# Nanobody substitutions against ArsD

The target was ArsD, the arsenical resistance operon transcriptional repressor from Lentisphaerota.

Target sequence: MKTLKIYDPPMCCSTGVCGPSVNSELVSFAGTVNGLKKAGINVERYNLSQQPQAFVMNPEVQRFLKEKGQQGLPIIFFNDDVAFEGRYPSRQELLDIVNIDSFPSENCKCKEGSKCCSGN

Starting nanobody, numbered sequentially along the chain: QVQLVESGGGSVQAGGSLRLSCVASGDIYSIRLMGWFRQAPGKEREGVAALSVRTGTTYYADSVKGRFTVSLDNAKNTVYLQMNSLKPEDTALYYCAANRLIAPMLRYPERVDYWGQGTQVTVSA

This is the structural model for those sequences.
């Protein structure tokens, strides 16, 4: 099972839309994550202000916070290994990490109507 | 703070085999991914194979899948690339790479934290 775990810095809502400013990268990130959920990726997402217990219960996150502080967030895991830290990855980077073990095959040539060309 | 030293390059006939080695030293406990890139003349550097240090999971470019095997000797801090059934198209300068994250560095050479100097592999027809 492919699992993405996202540990956000303190924020007042999971969409990143709080207060007088909107971070379009966080909105885009949330949209990509929602698309991954619909595609069957198991996603766990926590932020430090709303789900502090999730941070306490993950030893790797605790070590990260001790070394980098909360200013080093986000930290993002794919299958329990650290994939990104200190920034939100782009849509393409997220697609690439969830498919990191399946590069396009040269043995699977793109042909009209072939499923190989529609896969990531 | 991490140094990577490659060895094992050389010339071989098509269908032959070579094994590349890359010894890591320095602050290596921070490394989560080790792997190999290659660059043929006139082409961009491309990812070949990588291995997650913590999980042992391996990743391969489609062009080498089934022919190349990446492995790690933790006692020697050495990553290997076993290259079998070599083709002239595999001729390139091969670089060892290491990363503090498992981010998809094989597709993003600009995300690589540490590079080796490179070792030449030449495959003749």
């Amino acid at each position: 099972m492919k699992t993405l775990k996202i540990y956000d810095p303190p924020m007042c809502c999971s969409t990143g839309v709080c207060g007088p400013s909107v971070n379009s990268e966080l909105v885009s990130f949330a949209g990509t994550v929602n698309g991954l959920k619909k595609a069957g990726i198991n996603v766990e997402r926590y932020n430090l202000s709303q789900q502090p217990q999730a941070f306490v219960m993950n030893p790797e996150v605790q070590r990260f916070l001790k070394e980098k502080g909360q200013q080093g967030l986000p930290i993002i895991f794919f299958n329990d290994d650290v994939a990104f830290e200190g920034r939100y990855p782009s849509r393409q980077e997220l697609l690439d990490i969830v498919n990191i073990d399946s590069f396009p095959s040269e043995n699977c040539k793109c042909k009209e109507g072939s499923k190989c060309c529609s896969g990531n | 703070q991490v140094q990577l030293v490659e060895s094992g390059g050389g010339s071989v006939q098509a269908g032959g085999s070579l094994r590349l080695s890359c010894v890591a030293s320095g602050d290596i406990y921070s490394i989560r991914l080790m792997g190999w890139f290659r660059q043929a003349p006139g082409k961009e550097r491309e990812g070949v194979a990588a291995l997650s240090v913590r999980t042992g999971t391996t990743y391969y470019a489609d062009s080498v899948k089934g022919r190349f095997t990446v492995s790690l000797d933790n006692a020697k801090n050495t990553v290997y690339l076993q290259m079998n059934s070599l083709k002239p198209e595999d001729t390139a300068l091969y670089y060892c790479a290491a990363n503090r994250l498992i981010a998809p560095m094989l597709r993003y050479p600009e995300r690589v934290d540490y590079w080796g100097q490179g070792t030449q592999v030449t495959v003749s027809a």

Every structure and effect on binding here came from a prediction model, so treat them as plausible estimates rather than measurements.

## 1. I102→L and Y108→P

We begin in CDR3, where I102→L with Y108→P sent computed binding sharply down. I102 had lain against the target's D81, A83 and I97, while Y108 hydrogen-bonded to its D96. The variant could not be placed reliably, and either substitution might have been responsible.

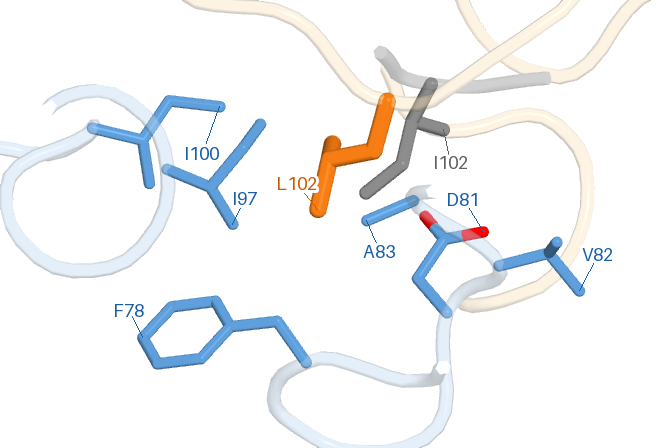
I102→L near target V82, A83 and I97, with the old side chain gray, the new one orange and target residues blue. Here and below, any dashes link polar atoms that lie close in one sampled model; the text goes by what most predictions agree on, which may be fewer bonds.

## 2. R54→N

R54→N, in CDR2, was expected to hurt. Arginine had only grazed the target's D81, and asparagine made little contact either. The nanobody shifted, and its R107 lost a salt bridge to target D96. Perhaps the positive charge mattered near this acidic surface, but the local contacts gave no clear explanation.

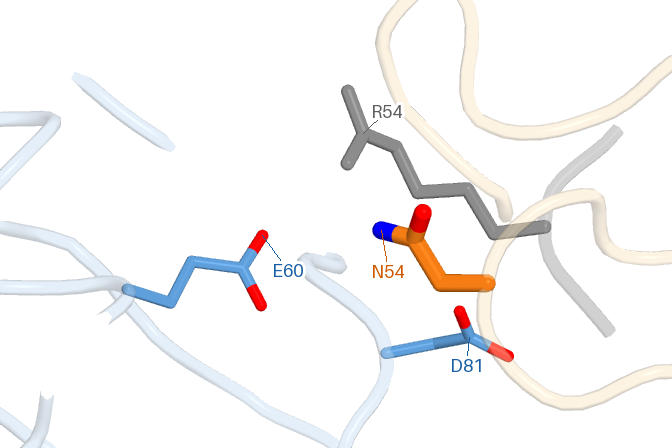
R54→N beside target E60 and D81.

## 3. L106→E

Computed binding plunged with L106→E in CDR3. Leucine had rested on the target's F103, and with glutamate no dependable pose emerged. A negative charge was probably a poor partner for an aromatic ring on an already acidic surface.

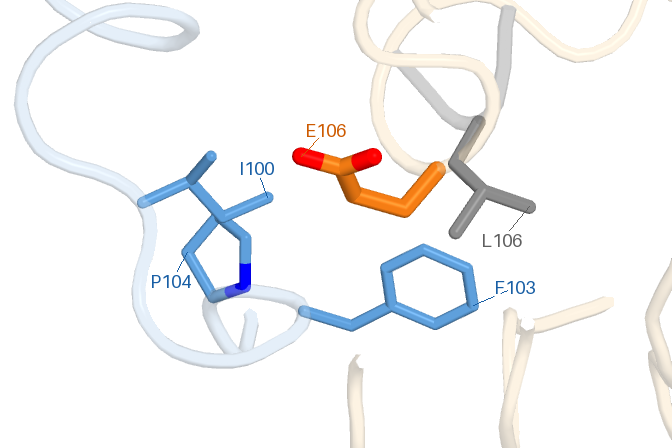
L106→E near target I100, F103 and P104.

## 4. I102→L

On its own, I102→L lowered computed binding. Leucine kept the backbone hydrogen bond to target V82 and reached F78 and I100, but it left A83, and the nanobody's A103 lost target F84. Isoleucine's branching may have fitted better. The drop was milder than in step 1, suggesting that the proline had added to that loss.

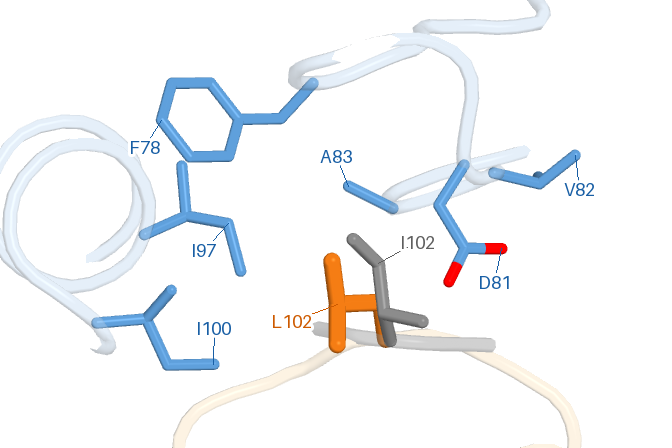
L102 and the original isoleucine (I102→L) among target F78, V82, A83, I97 and I100.

## 5. L101→S and R107→K

The CDR3 pair L101→S and R107→K was expected to help, and it became the baseline. Serine gave up leucine's contacts with target F84 and E85 but hydrogen-bonded to the backbone of A83. Lysine kept the salt bridge to target D96 while losing F103. The pose also moved, letting the nanobody's R54 pair with target D81. A small polar residue may have suited the edge of the target's strand, though neither substitution was tested alone.

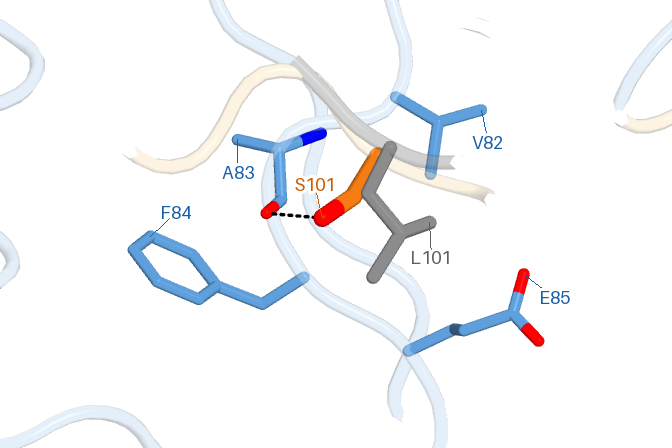
L101→S along target V82, A83, F84 and E85.

## 6. R111→M

With R111→M in CDR3, computed binding fell steeply and no trustworthy pose remained. Arginine had formed a salt bridge with the target's E93, despite sitting near the positive R87. Methionine removed both the attraction and the repulsion, and the attraction apparently mattered more.

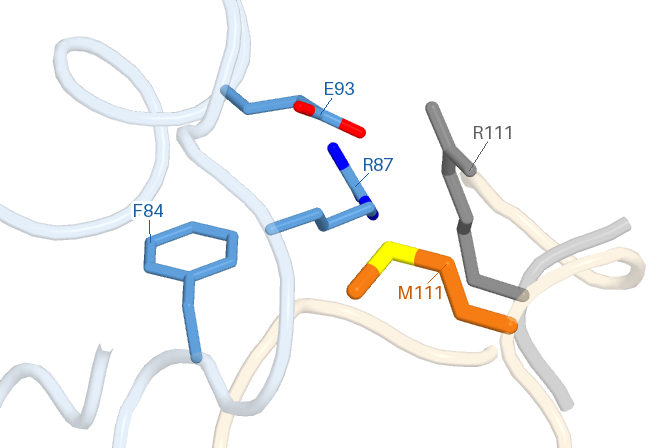
R111→M near target F84, R87 and E93.

## 7. R100→T and K107→R

Combining R100→T with K107→R in CDR3 was expected to hurt badly. R100 had bridged to the target's E67 and E85, which short, neutral threonine could not do, and the model found no convincing arrangement. Since arginine at 107 had paired with target D96 in the starting design, suspicion fell on threonine, without proof.

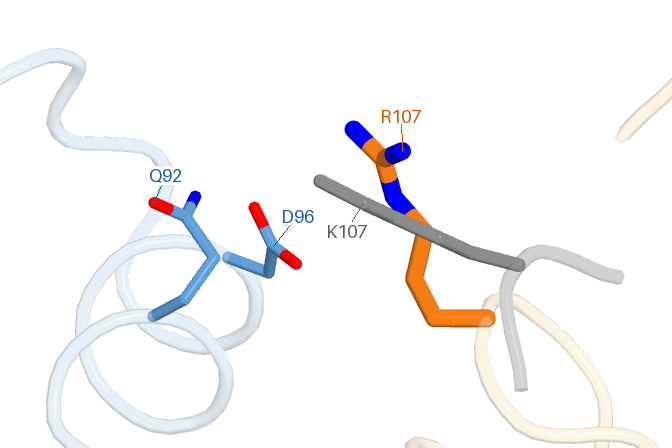
K107→R near target Q92 and D96, with the variant laid onto the earlier design's pose.

## 8. S52→R

Back in CDR2, S52→R raised computed binding and was carried forward. Serine had hardly reached the target's D81, whereas arginine formed salt bridges with both D81 and D101. The nanobody's R54 lost its own bridge to D81, while its I102 gained contact with target I100. One long, positive side chain serving two carboxylates plausibly explained the gain.

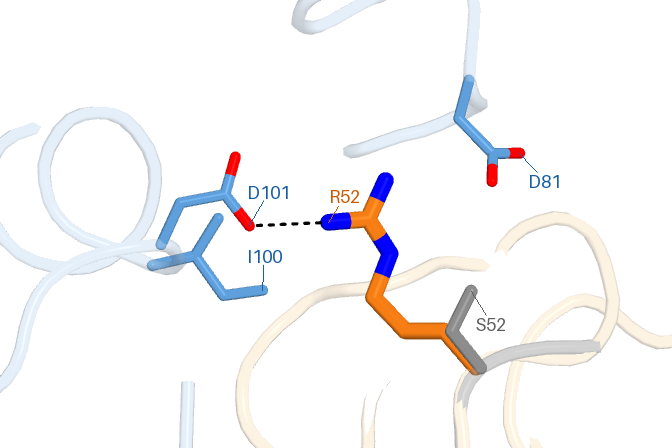
S52→R near target D81, I100 and D101, with the old binder laid onto the new pose.

## 9. S30→T

S30→T, in CDR1, left computed binding essentially unchanged, so the baseline kept serine. That residue had no steady partner, and threonine merely brushed the target's E67. Although the pose shifted, the extra methyl group seemed to matter little at this fringe.

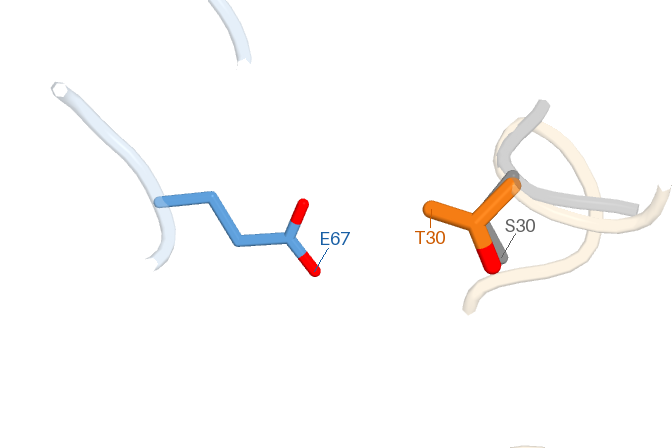
S30→T beside target E67.

## 10. R111→Y

Computed binding went far down with R111→Y. Tyrosine lay against the target's R87 and E93 and hydrogen-bonded to both, but the salt bridge was gone and the pose moved. Taken with methionine, this suggested that position 111 needed a positive charge, which neutral contacts could not replace.

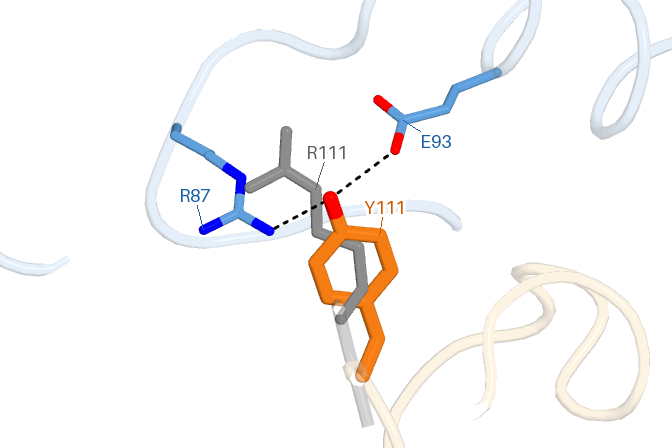
R111→Y with target R87 and E93.

## 11. R32→S and Y59→D

R32→S in CDR1, together with Y59→D in CDR2, was expected to hurt a great deal. R32 had formed salt bridges with target E60 and D81 and leaned on V82, while serine scarcely touched even V82. Position 59 traded target I100 for F103. Both substitutions made the nanobody more negative against an acidic partner, so either could have contributed.

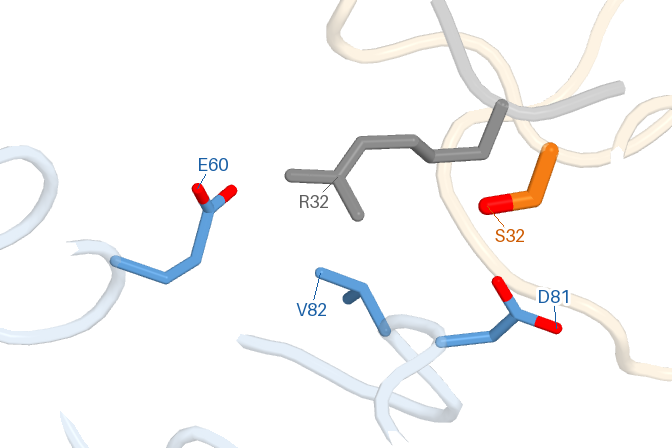
R32→S near target E60, D81 and V82.

## 12. Y59→L

Y59→L made no appreciable difference to computed binding and was not retained. Tyrosine had contacted the target's I100, and leucine settled against its P104 instead. The aromatic ring at 59 therefore looked dispensable.

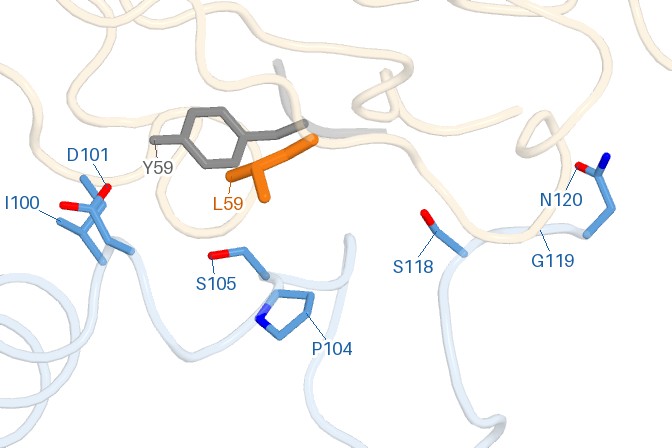
Y59→L near target I100, D101 and P104.

## 13. A103→L

Computed binding went up with A103→L in CDR3, and this design became the baseline. Alanine had touched only the target's F84. Leucine kept that contact and extended to E93 and I97, probably filling a partly hydrophobic space that a methyl group had left open.

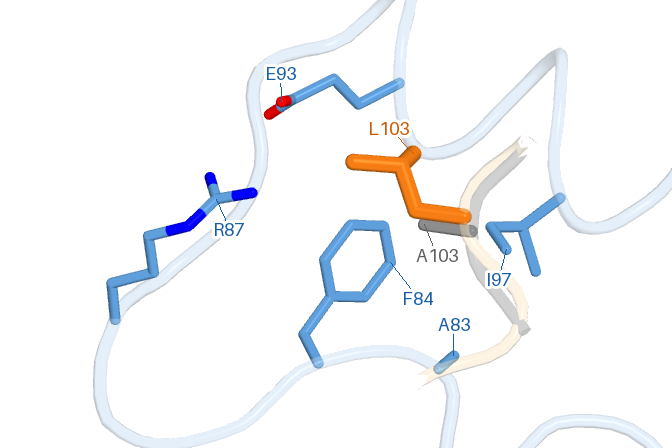
A103→L among target F84, E93 and I97.

## 14. R32→H

R32→H brought a large fall in computed binding. Histidine stayed against target V82 but lost the salt bridges to E60 and D81. As the pose shifted, the nanobody's R54 and R100 also lost bridges, to target E60 and E67 respectively. Histidine is shorter and mostly neutral, so this lone substitution implied that arginine's reach and charge mattered, consistent with step 11.

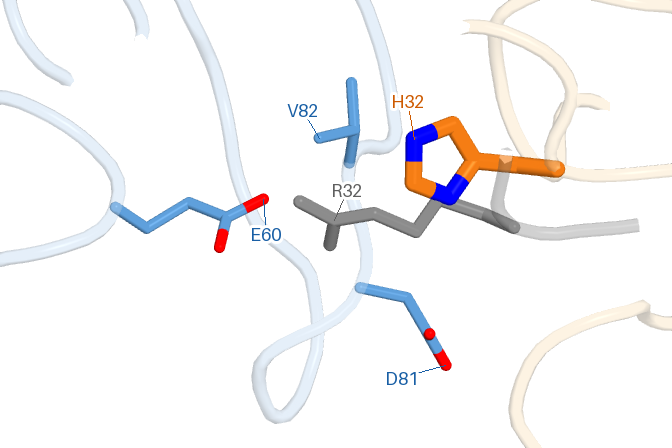
R32→H beside target E60, D81 and V82.

## 15. Y59→F and R100→K

The pairing of Y59→F with R100→K was expected to hurt. Phenylalanine gained packing against target I100, P104 and N107. Lysine, however, lost arginine's bridges to target E67 and E85 while remaining near the like-charged K68. Position 59 had already tolerated leucine, making lysine the likelier cause, although it was not isolated.

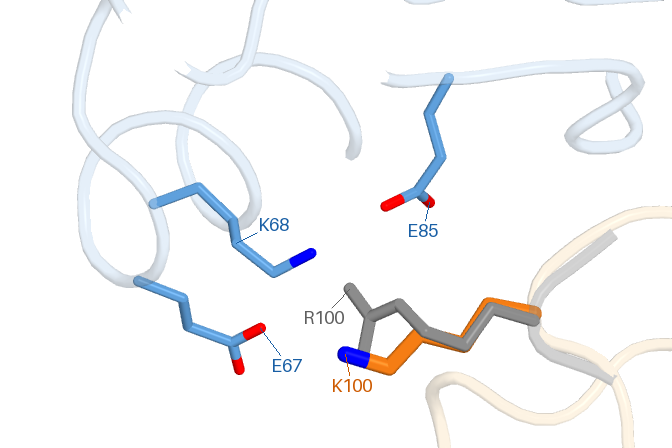
R100→K near target E67, K68 and E85.

## 16. Y108→R

Y108→R, in CDR3, reduced computed binding. Tyrosine had lain across the target's E93 and D96, hydrogen-bonding to D96, but arginine only skimmed Q92. The pose changed, and the nanobody's K107 lost its bridge to D96. Even beside acidic residues, added charge apparently could not replace a well-seated ring.

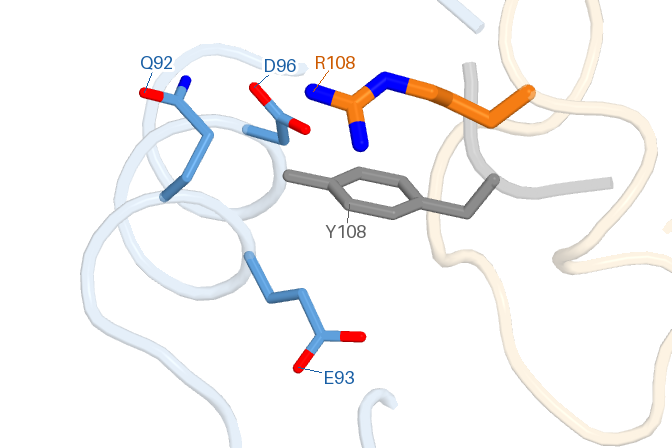
Y108→R near target Q92, E93 and D96.

## The resulting design

The best design was the baseline from step 13, carrying S52→R, L101→S, A103→L and R107→K. Its computed binding was far above that of the start, and its interface was modelled with confidence.

Final sequence: QVQLVESGGGSVQAGGSLRLSCVASGDIYSIRLMGWFRQAPGKEREGVAALRVRTGTTYYADSVKGRFTVSLDNAKNTVYLQMNSLKPEDTALYYCAANRSILPMLKYPERVDYWGQGTQVTVSA

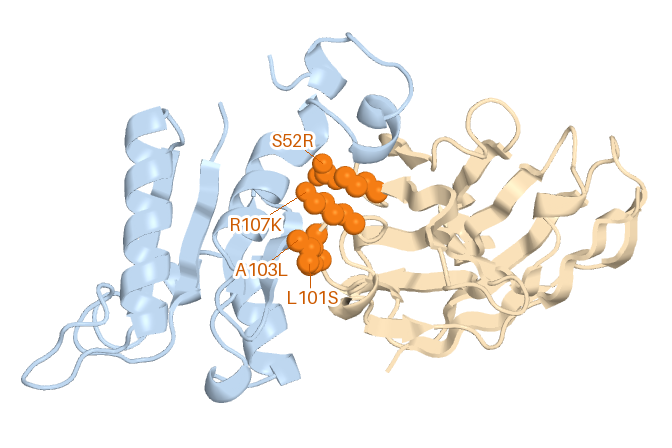
The whole final complex, with the target pale blue, the nanobody pale orange and the side chains that differ from the start as orange spheres.

So what did this target want? The predictions favored positive side chains placed to reach its carboxylates: the nanobody's R32 at target E60 and D81, R52 at D81 and D101, R100 at E67 and E85, and R111 at E93. They also favored keeping the nanobody's R54, and its K107 paired with target D96.

Alongside those charges, they favored a closely fitted CDR3. Its S101 and I102 hydrogen-bonded to the target's backbone at A83 and V82, I102 and L103 covered the hydrophobic patch around target F84 and I97, and Y108 lay over target E93 and D96. Nanobody positions 30 and 59 tolerated conservative changes.

The predictions argued against neutralizing those arginines, putting glutamate at nanobody position 106, swapping I102 for leucine or replacing Y108. Positive charge was favored where it could reach a partner, and proximity to an acidic patch was not enough.